Scientist: The target is a bacterial DUF4911 domain-containing protein: MPQILIKIKHKSDTVIFHSLLGTYSHLAWVRTEIPDEDIISVTPTGDMLKDTLEVLENLKDEIEFEILEIKNLSTNNLQHE

The starting minibinder is: MSRKEARKAVKEARRNAKRNQKIVKRFEKKGKKLFIRVELKALIPYGVSEKDALKEHRRQLKNMLKALKAMVEILDEILKML

Predicted structure:
Amino acid sequence: MPQILIKIKHKSDTVIFHSLLGTYSHLAWVRTEIPDEDIISVTPTGDMLKDTLEVLENLKDEIEFEILEIKNLSTNNLQHE
Amino acid sequence: MSRKEARKAVKEARRNAKRNQKIVKRFEKKGKKLFIRVELKALIPYGVSEKDALKEHRRQLKNMLKALKAMVEILDEILKML
């Protein structure tokens, strides 16, 4: 399950970033990971990674942020076969 | 906090609220086609109609704008006192 780590350039944009993504109720989970660093995680639901990245690209027109990395969190679901 | 510092902080909060209003309006305007494509794709298996999904999206954005406008009005009243 991919996790997108994002750094918001201006602390004042953190709330509006979170709020606007929240209008897509089935797209992704958004969590503040490191408040002091303005680092937020966006975890797409199901197979919505491509769609989530597309929404994030659209949002870059309005809010300055950068994608730091995309992690895969689902390693515990690997079968030992 | 000094009166000068308080006035500066209120002006900064007001500027941020105004900037956020523009962000919400542009997001709604530019994001309409993207919202339709992405969110309806996710909602079809749950039986949510396109009309209802769009109505809820617009309601959320309007509520955000209403809150931001109310914040600016409050900040304007505070500035009159400073």

Colleague: All structures and binding effects here come from computed models of the complex, not from measurements.

Scientist: The binder's Asn20, in helix 1, rests against the target's Ile16. What does p.Asn20Leu do?

Colleague: Predicted affinity is about the same, so the starting design remains the reference, the best so far. Leucine keeps the contact, and binder Val24 now meets target Ile16 too. A nonpolar side chain suits an isoleucine neighbour, but the extra packing apparently adds little.

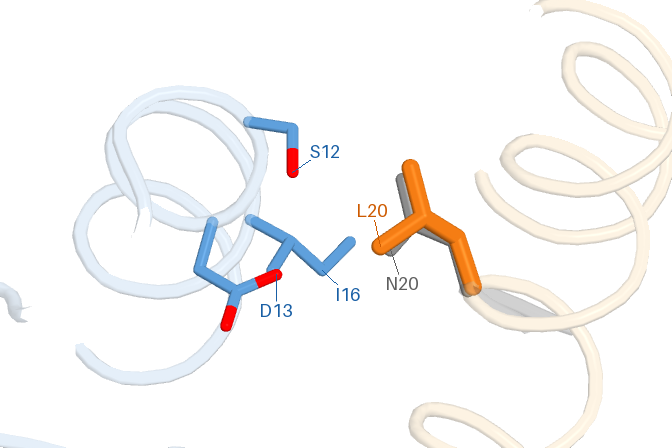
Close-up of p.Asn20Leu, with the old side chain in gray, the new one in orange and target Ser12, Asp13 and Ile16 in blue. Here and below, any dashes link polar atoms that lie close in one sampled model; the discussion ignores those that don't recur across predictions.

Scientist: In helix 2, binder Gln60 lies against target Thr23. How does p.Gln60Thr fare?

Colleague: It is predicted to be tolerated, and the reference stays. The shorter threonine hardly reaches Thr23, and binder Leu43 loses its contact with target His26. Neither contact seems essential in this mutant.

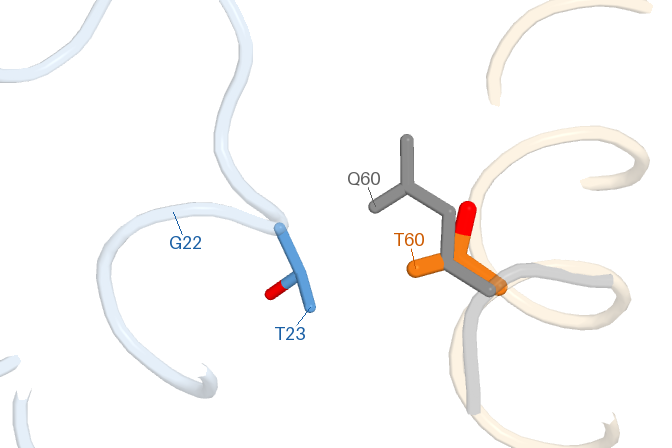
The replacement p.Gln60Thr beside target Gly22 and Thr23.

Scientist: Binder Val24 in helix 1 only grazes target Ile16 and Leu20. What about p.Val24Trp?

Colleague: That mutant is predicted to bind worse and is set aside. Tryptophan spreads across target Ile16, Ser19, Leu20 and Thr23, but binder Gln60 loses Thr23 and binder Met64 loses Leu20. The bulky ring probably competes for surface that helix 2 already covers, so its new contacts come at a price.

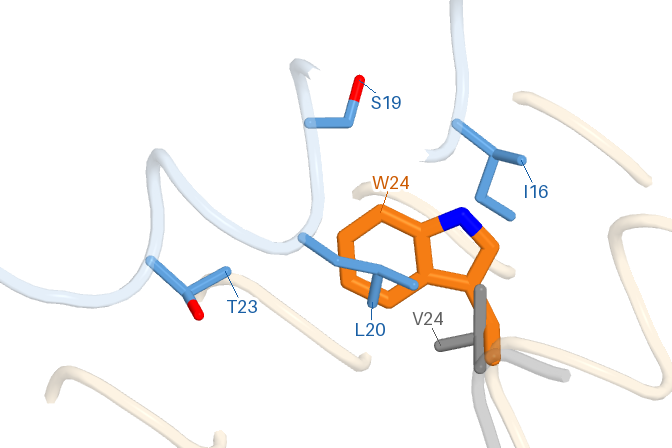
The replacement p.Val24Trp with target Ile16, Ser19, Leu20 and Thr23.

Scientist: Its neighbour, binder Ile23, sits against target Glu62 and Ile63. What happens with p.Ile23His?

Colleague: Predicted affinity falls sharply, so isoleucine stays. Histidine touches both residues and adds a hydrogen bond to the Glu62 backbone, while binder Met64 loses target Leu20. The site may prefer an aliphatic side chain, with the hydrogen bond failing to repay the cost of taking a polar ring out of water.

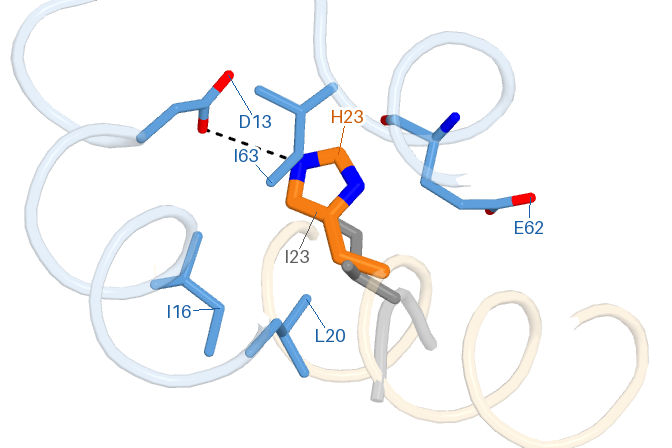
The replacement p.Ile23His among target Asp13, Ile16, Leu20, Glu62 and Ile63.

Scientist: At the end of helix 1, binder Leu43 contacts target His26. What is the effect of p.Leu43Lys?

Colleague: It is predicted to be very damaging and is dropped. The mutant cannot be placed reliably on the target, so its contacts are unknown. A charge may be unwelcome where leucine provides nonpolar packing. Losing His26 alone is an unlikely explanation, since p.Gln60Thr sheds that contact with no clear penalty.

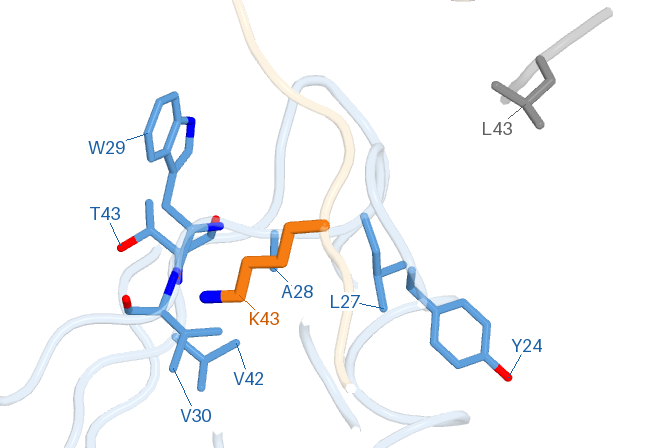
The p.Leu43Lys mutant laid onto the earlier design's pose, with nearby target residues including Tyr24, Leu27 and Trp29.

Scientist: Binder Glu39 in helix 1 leans on target Tyr24 and hydrogen-bonds to target Ser25, including its backbone. And p.Glu39Ile?

Colleague: Predicted binding hardly moves, and the reference is unchanged. Isoleucine keeps the Tyr24 contact, but its side chain cannot make the hydrogen bonds. They may be worth little overall, as is common when water can satisfy the same groups.

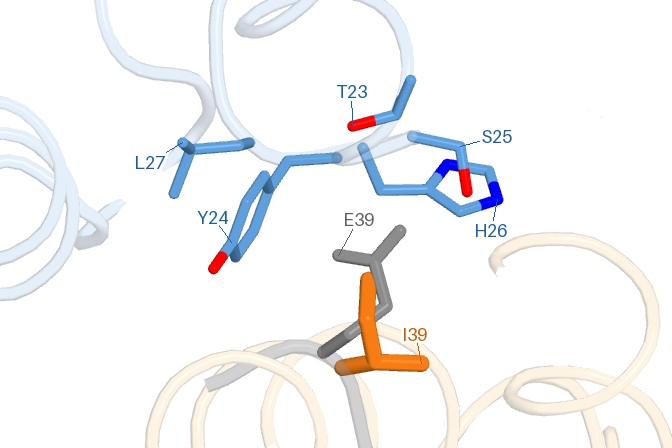
The replacement p.Glu39Ile alongside the target stretch from Thr23 to Leu27.

Scientist: Binder Ile44, in the loop after helix 1, has no consistent contact with the target. What comes of p.Ile44Gly?

Colleague: Predicted affinity rises greatly, and this mutant becomes the reference. Glycine makes no lasting contact either, but binder Lys41 gains a hydrogen bond to the backbone of target Asp47. Glycine permits backbone angles that isoleucine resists, which may let the helix end settle more comfortably. That is an inference, as the contacts alone hardly explain so large a gain.

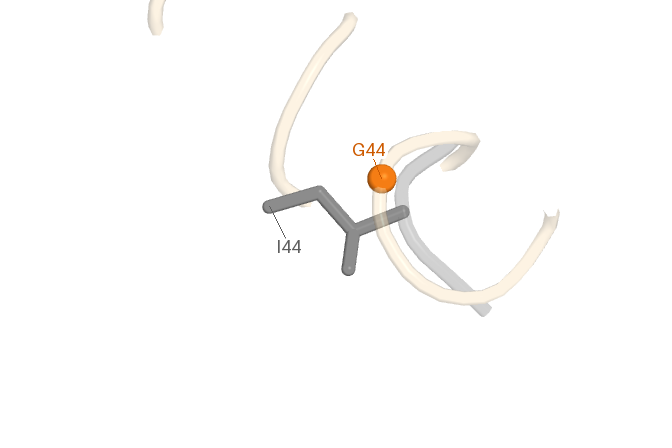
The replacement p.Ile44Gly, with no target residue near enough to be drawn.

Scientist: With Gly44 in place, what does p.Ile23Tyr do to the binder position that meets target Glu62 and Ile63?

Colleague: The mutant is predicted to bind worse, so Ile23 is kept. Tyrosine retains both partners, reaches target Ile16 and Asp13, and hydrogen-bonds to Asp13. Binder Asn16 and Leu34 gain contacts with target Ser12 and Asn58 respectively, but binder Lys41 loses its bond to the target's Asp47 backbone. Taken with histidine, this suggests that rings fit here less well than isoleucine and may disturb how the rest of the binder sits.

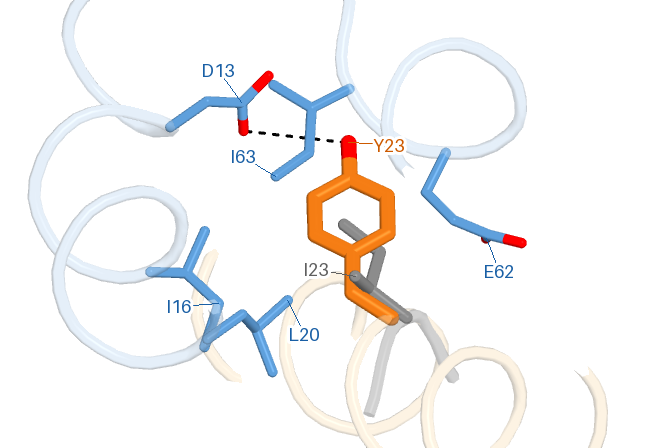
The replacement p.Ile23Tyr among target Asp13, Ile16, Leu20, Glu62 and Ile63.

Scientist: Binder Phe35 in helix 1 covers target Thr23 and Tyr24. How does p.Phe35Leu compare?

Colleague: Predicted affinity falls, and phenylalanine stays. Leucine still meets Tyr24 but no longer Thr23. Being hydrophobic is apparently not enough here, and the broad aromatic ring probably fits this patch more fully.

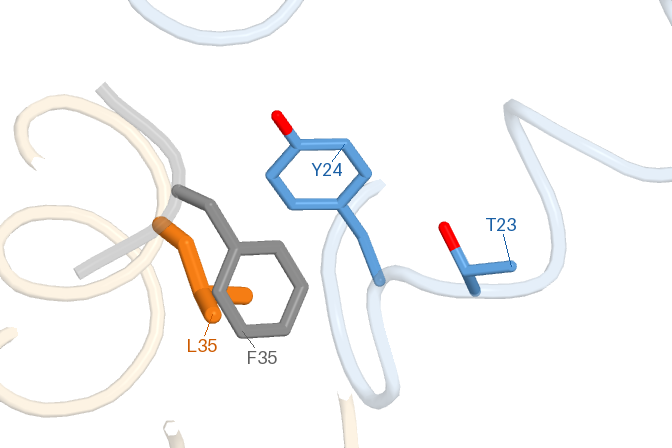
The replacement p.Phe35Leu next to target Thr23 and Tyr24.

Scientist: Binder Lys41, late in helix 1, hydrogen-bonds to the target's Asp47 backbone, touches its Met48 and forms a salt bridge with its Asp51. What about p.Lys41Tyr?

Colleague: This replacement is predicted to be damaging and is not kept. Only the Met48 contact survives. Lysine likely suits this acidic patch because its flexible carbon chain can lie against methionine while its charged tip reaches the oxygens. Neutral tyrosine supplies just the packing.

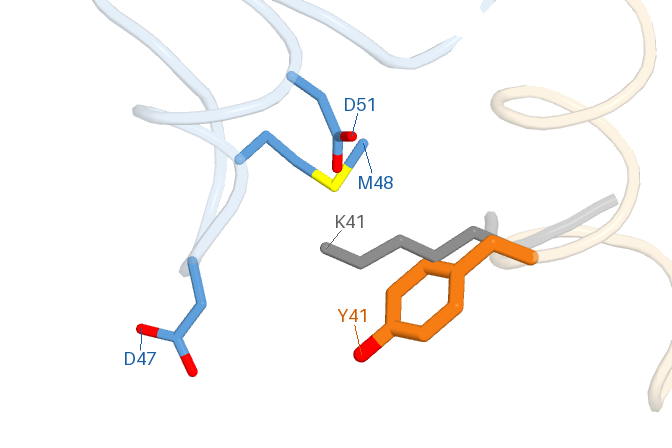
The replacement p.Lys41Tyr with target Asp47, Met48 and Asp51.

Scientist: Binder Glu28 in helix 1 has no regular partner on the target. What happens with p.Glu28Phe?

Colleague: The mutant is predicted to bind better and becomes the reference, carrying Phe28 along with Gly44. The ring settles against target Leu20 and Thr23. Binder Phe27 also gains target Asn58, and the backbone of binder Gly31 hydrogen-bonds to target Tyr24. Phenylalanine probably covers nonpolar surface that glutamate leaves unused, and unlike tryptophan at binder position 24, it costs helix 2 no contacts.

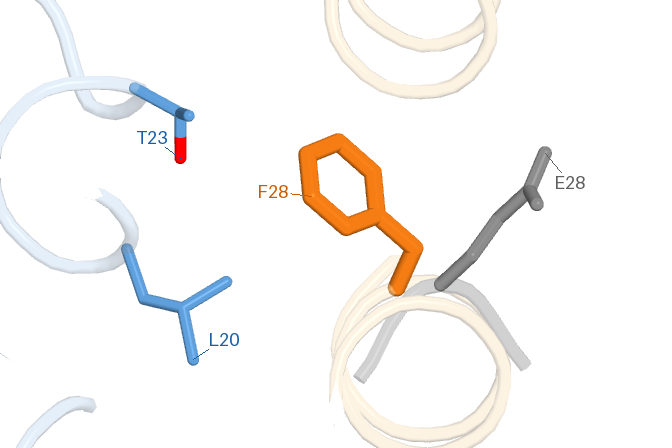
The replacement p.Glu28Phe beside target Leu20 and Thr23.

Scientist: Binder Gln60 still touches target Thr23 in this reference. What does p.Gln60Tyr give?

Colleague: Much the same predicted affinity, so it is not adopted. Tyrosine lies against Thr23, while binder Phe35 and Met64 both lose their hold on that residue. The ring seems to redistribute the packing without improving it.

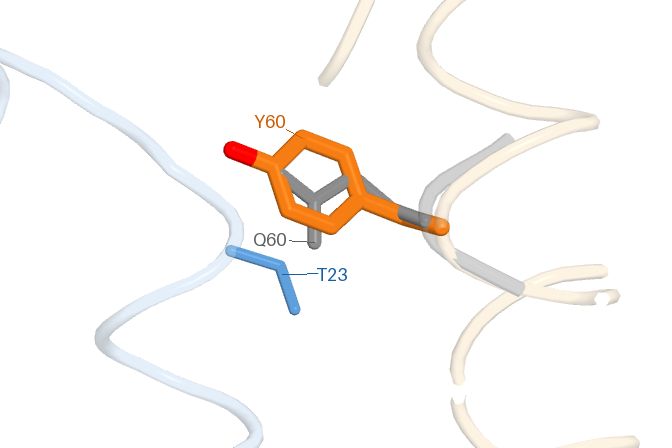
The replacement p.Gln60Tyr next to target Thr23.

Scientist: Binder Glu39 now has just its hydrogen bonding to target Ser25. How does p.Glu39Leu do?

Colleague: It is predicted to be tolerated, with no change of reference. Leucine merely brushes Ser25. As with isoleucine, giving up the polar interaction costs nothing evident, which suggests that this position contributes little.

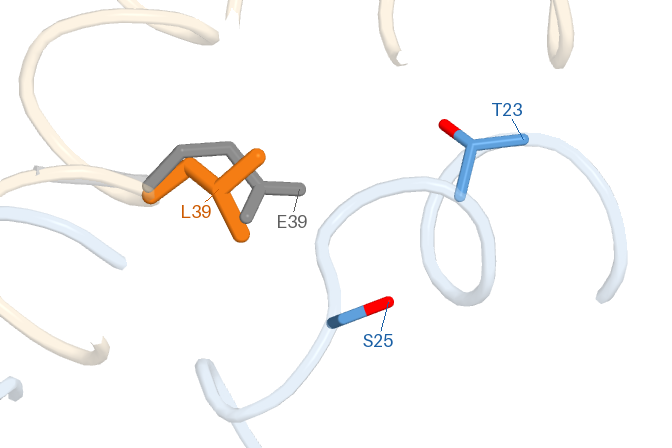
The replacement p.Glu39Leu near target Thr23 and Ser25.

Scientist: Binder Leu34 in helix 1 rests on target Glu54 and Val55. What follows from p.Leu34Ile?

Colleague: The mutant is predicted to bind about equally well, and leucine stays. Isoleucine keeps Glu54 and lets go of Val55, which binder Phe27 picks up. That handover may offset the change in side-chain branching.

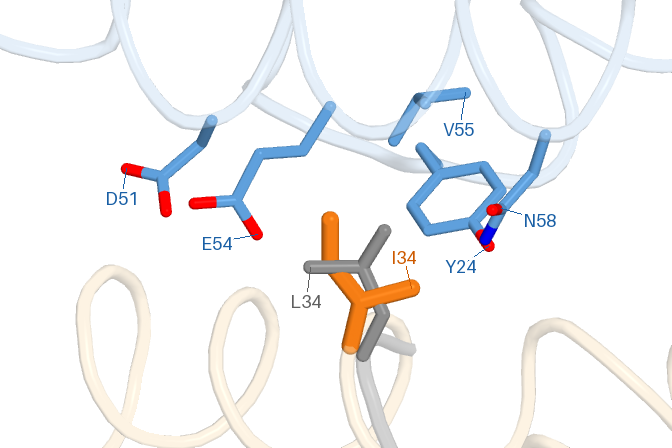
The replacement p.Leu34Ile with target Tyr24, Asp51, Glu54, Val55 and Asn58.

Scientist: Binder Arg37 in helix 1 forms salt bridges with target Asp51 and Glu54. What about p.Arg37Asn?

Colleague: Predicted affinity holds roughly level, so the reference stands. The short, neutral asparagine has no persistent target contact. These salt bridges may do little more than repay the cost of shedding water, and binder Lys41 still offers Asp51 a partner.

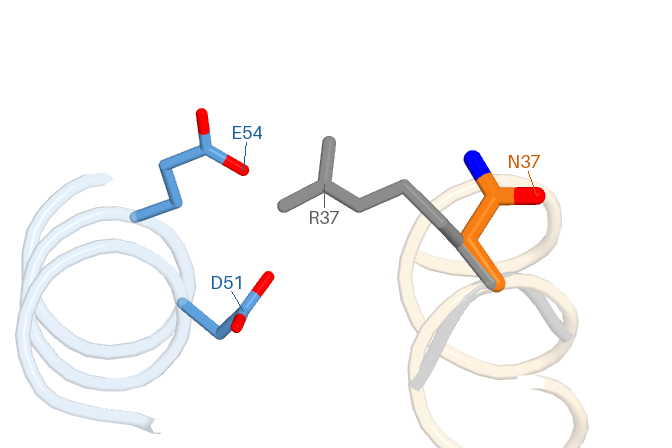
The replacement p.Arg37Asn beside target Asp51 and Glu54.

Scientist: Back at binder Gln60 and its contact with target Thr23, what does p.Gln60Asn do?

Colleague: It is predicted to be neutral, and glutamine is retained. Asparagine still reaches Thr23, though binder Phe35 no longer does. With threonine, tyrosine and asparagine all tolerated, position 60 looks permissive. The result also hints that the predicted cost of p.Phe35Leu involves more than losing Thr23, perhaps a poorer fit against target Tyr24.

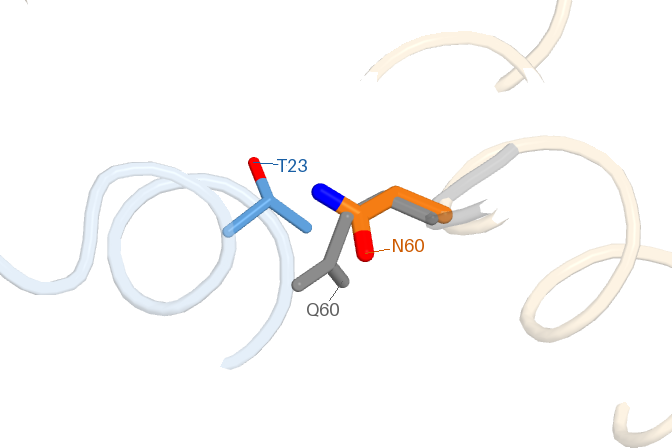
The replacement p.Gln60Asn alongside target Thr23.

Scientist: Which design comes out best overall?

Colleague: It is p.Glu28Phe/p.Ile44Gly, which has a confidently modelled interface and is predicted to bind far better than the start. Its sequence is: MSRKEARKAVKEARRNAKRNQKIVKRFFKKGKKLFIRVELKALGPYGVSEKDALKEHRRQLKNMLKALKAMVEILDEILKML

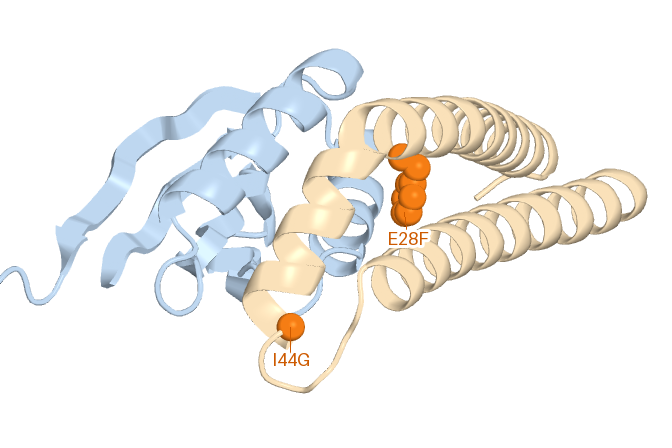
The whole final complex, with the target in pale blue, the binder in pale orange and the p.Glu28Phe/p.Ile44Gly changes as orange spheres.

Scientist: So what does this target want from a binder?

Colleague: The predictions favor a helix with a nonpolar face laid over the target's Leu20, Thr23 and Tyr24. Binder Phe27, Phe28 and Phe35 supply aromatic rings there, supported by Val38 and Met64, although of these only positions 28 and 35 are probed by replacements. On either side, the models favor aliphatic residues: binder Ile23 against target Glu62, and binder Leu43 by target His26. They also favor glycine at binder loop position 44, and lysine at 41 facing target Asp47, Met48 and Asp51.

Binder Arg19, Arg26 and Lys30 pair with target Asp13, Glu62 and Asp61 respectively, but their worth is untested, and binder Arg37 shows that a modelled salt bridge can be dispensable. Binder positions 20, 34, 37, 39 and 60 accept the replacements tried with no clear predicted gain.

In the binder, the predictions argue against histidine or tyrosine at 23, tryptophan at 24, shrinking Phe35 to leucine, trading Lys41 for tyrosine and putting lysine at 43. They favor added bulk where it covers free nonpolar surface and leaves the existing contacts intact.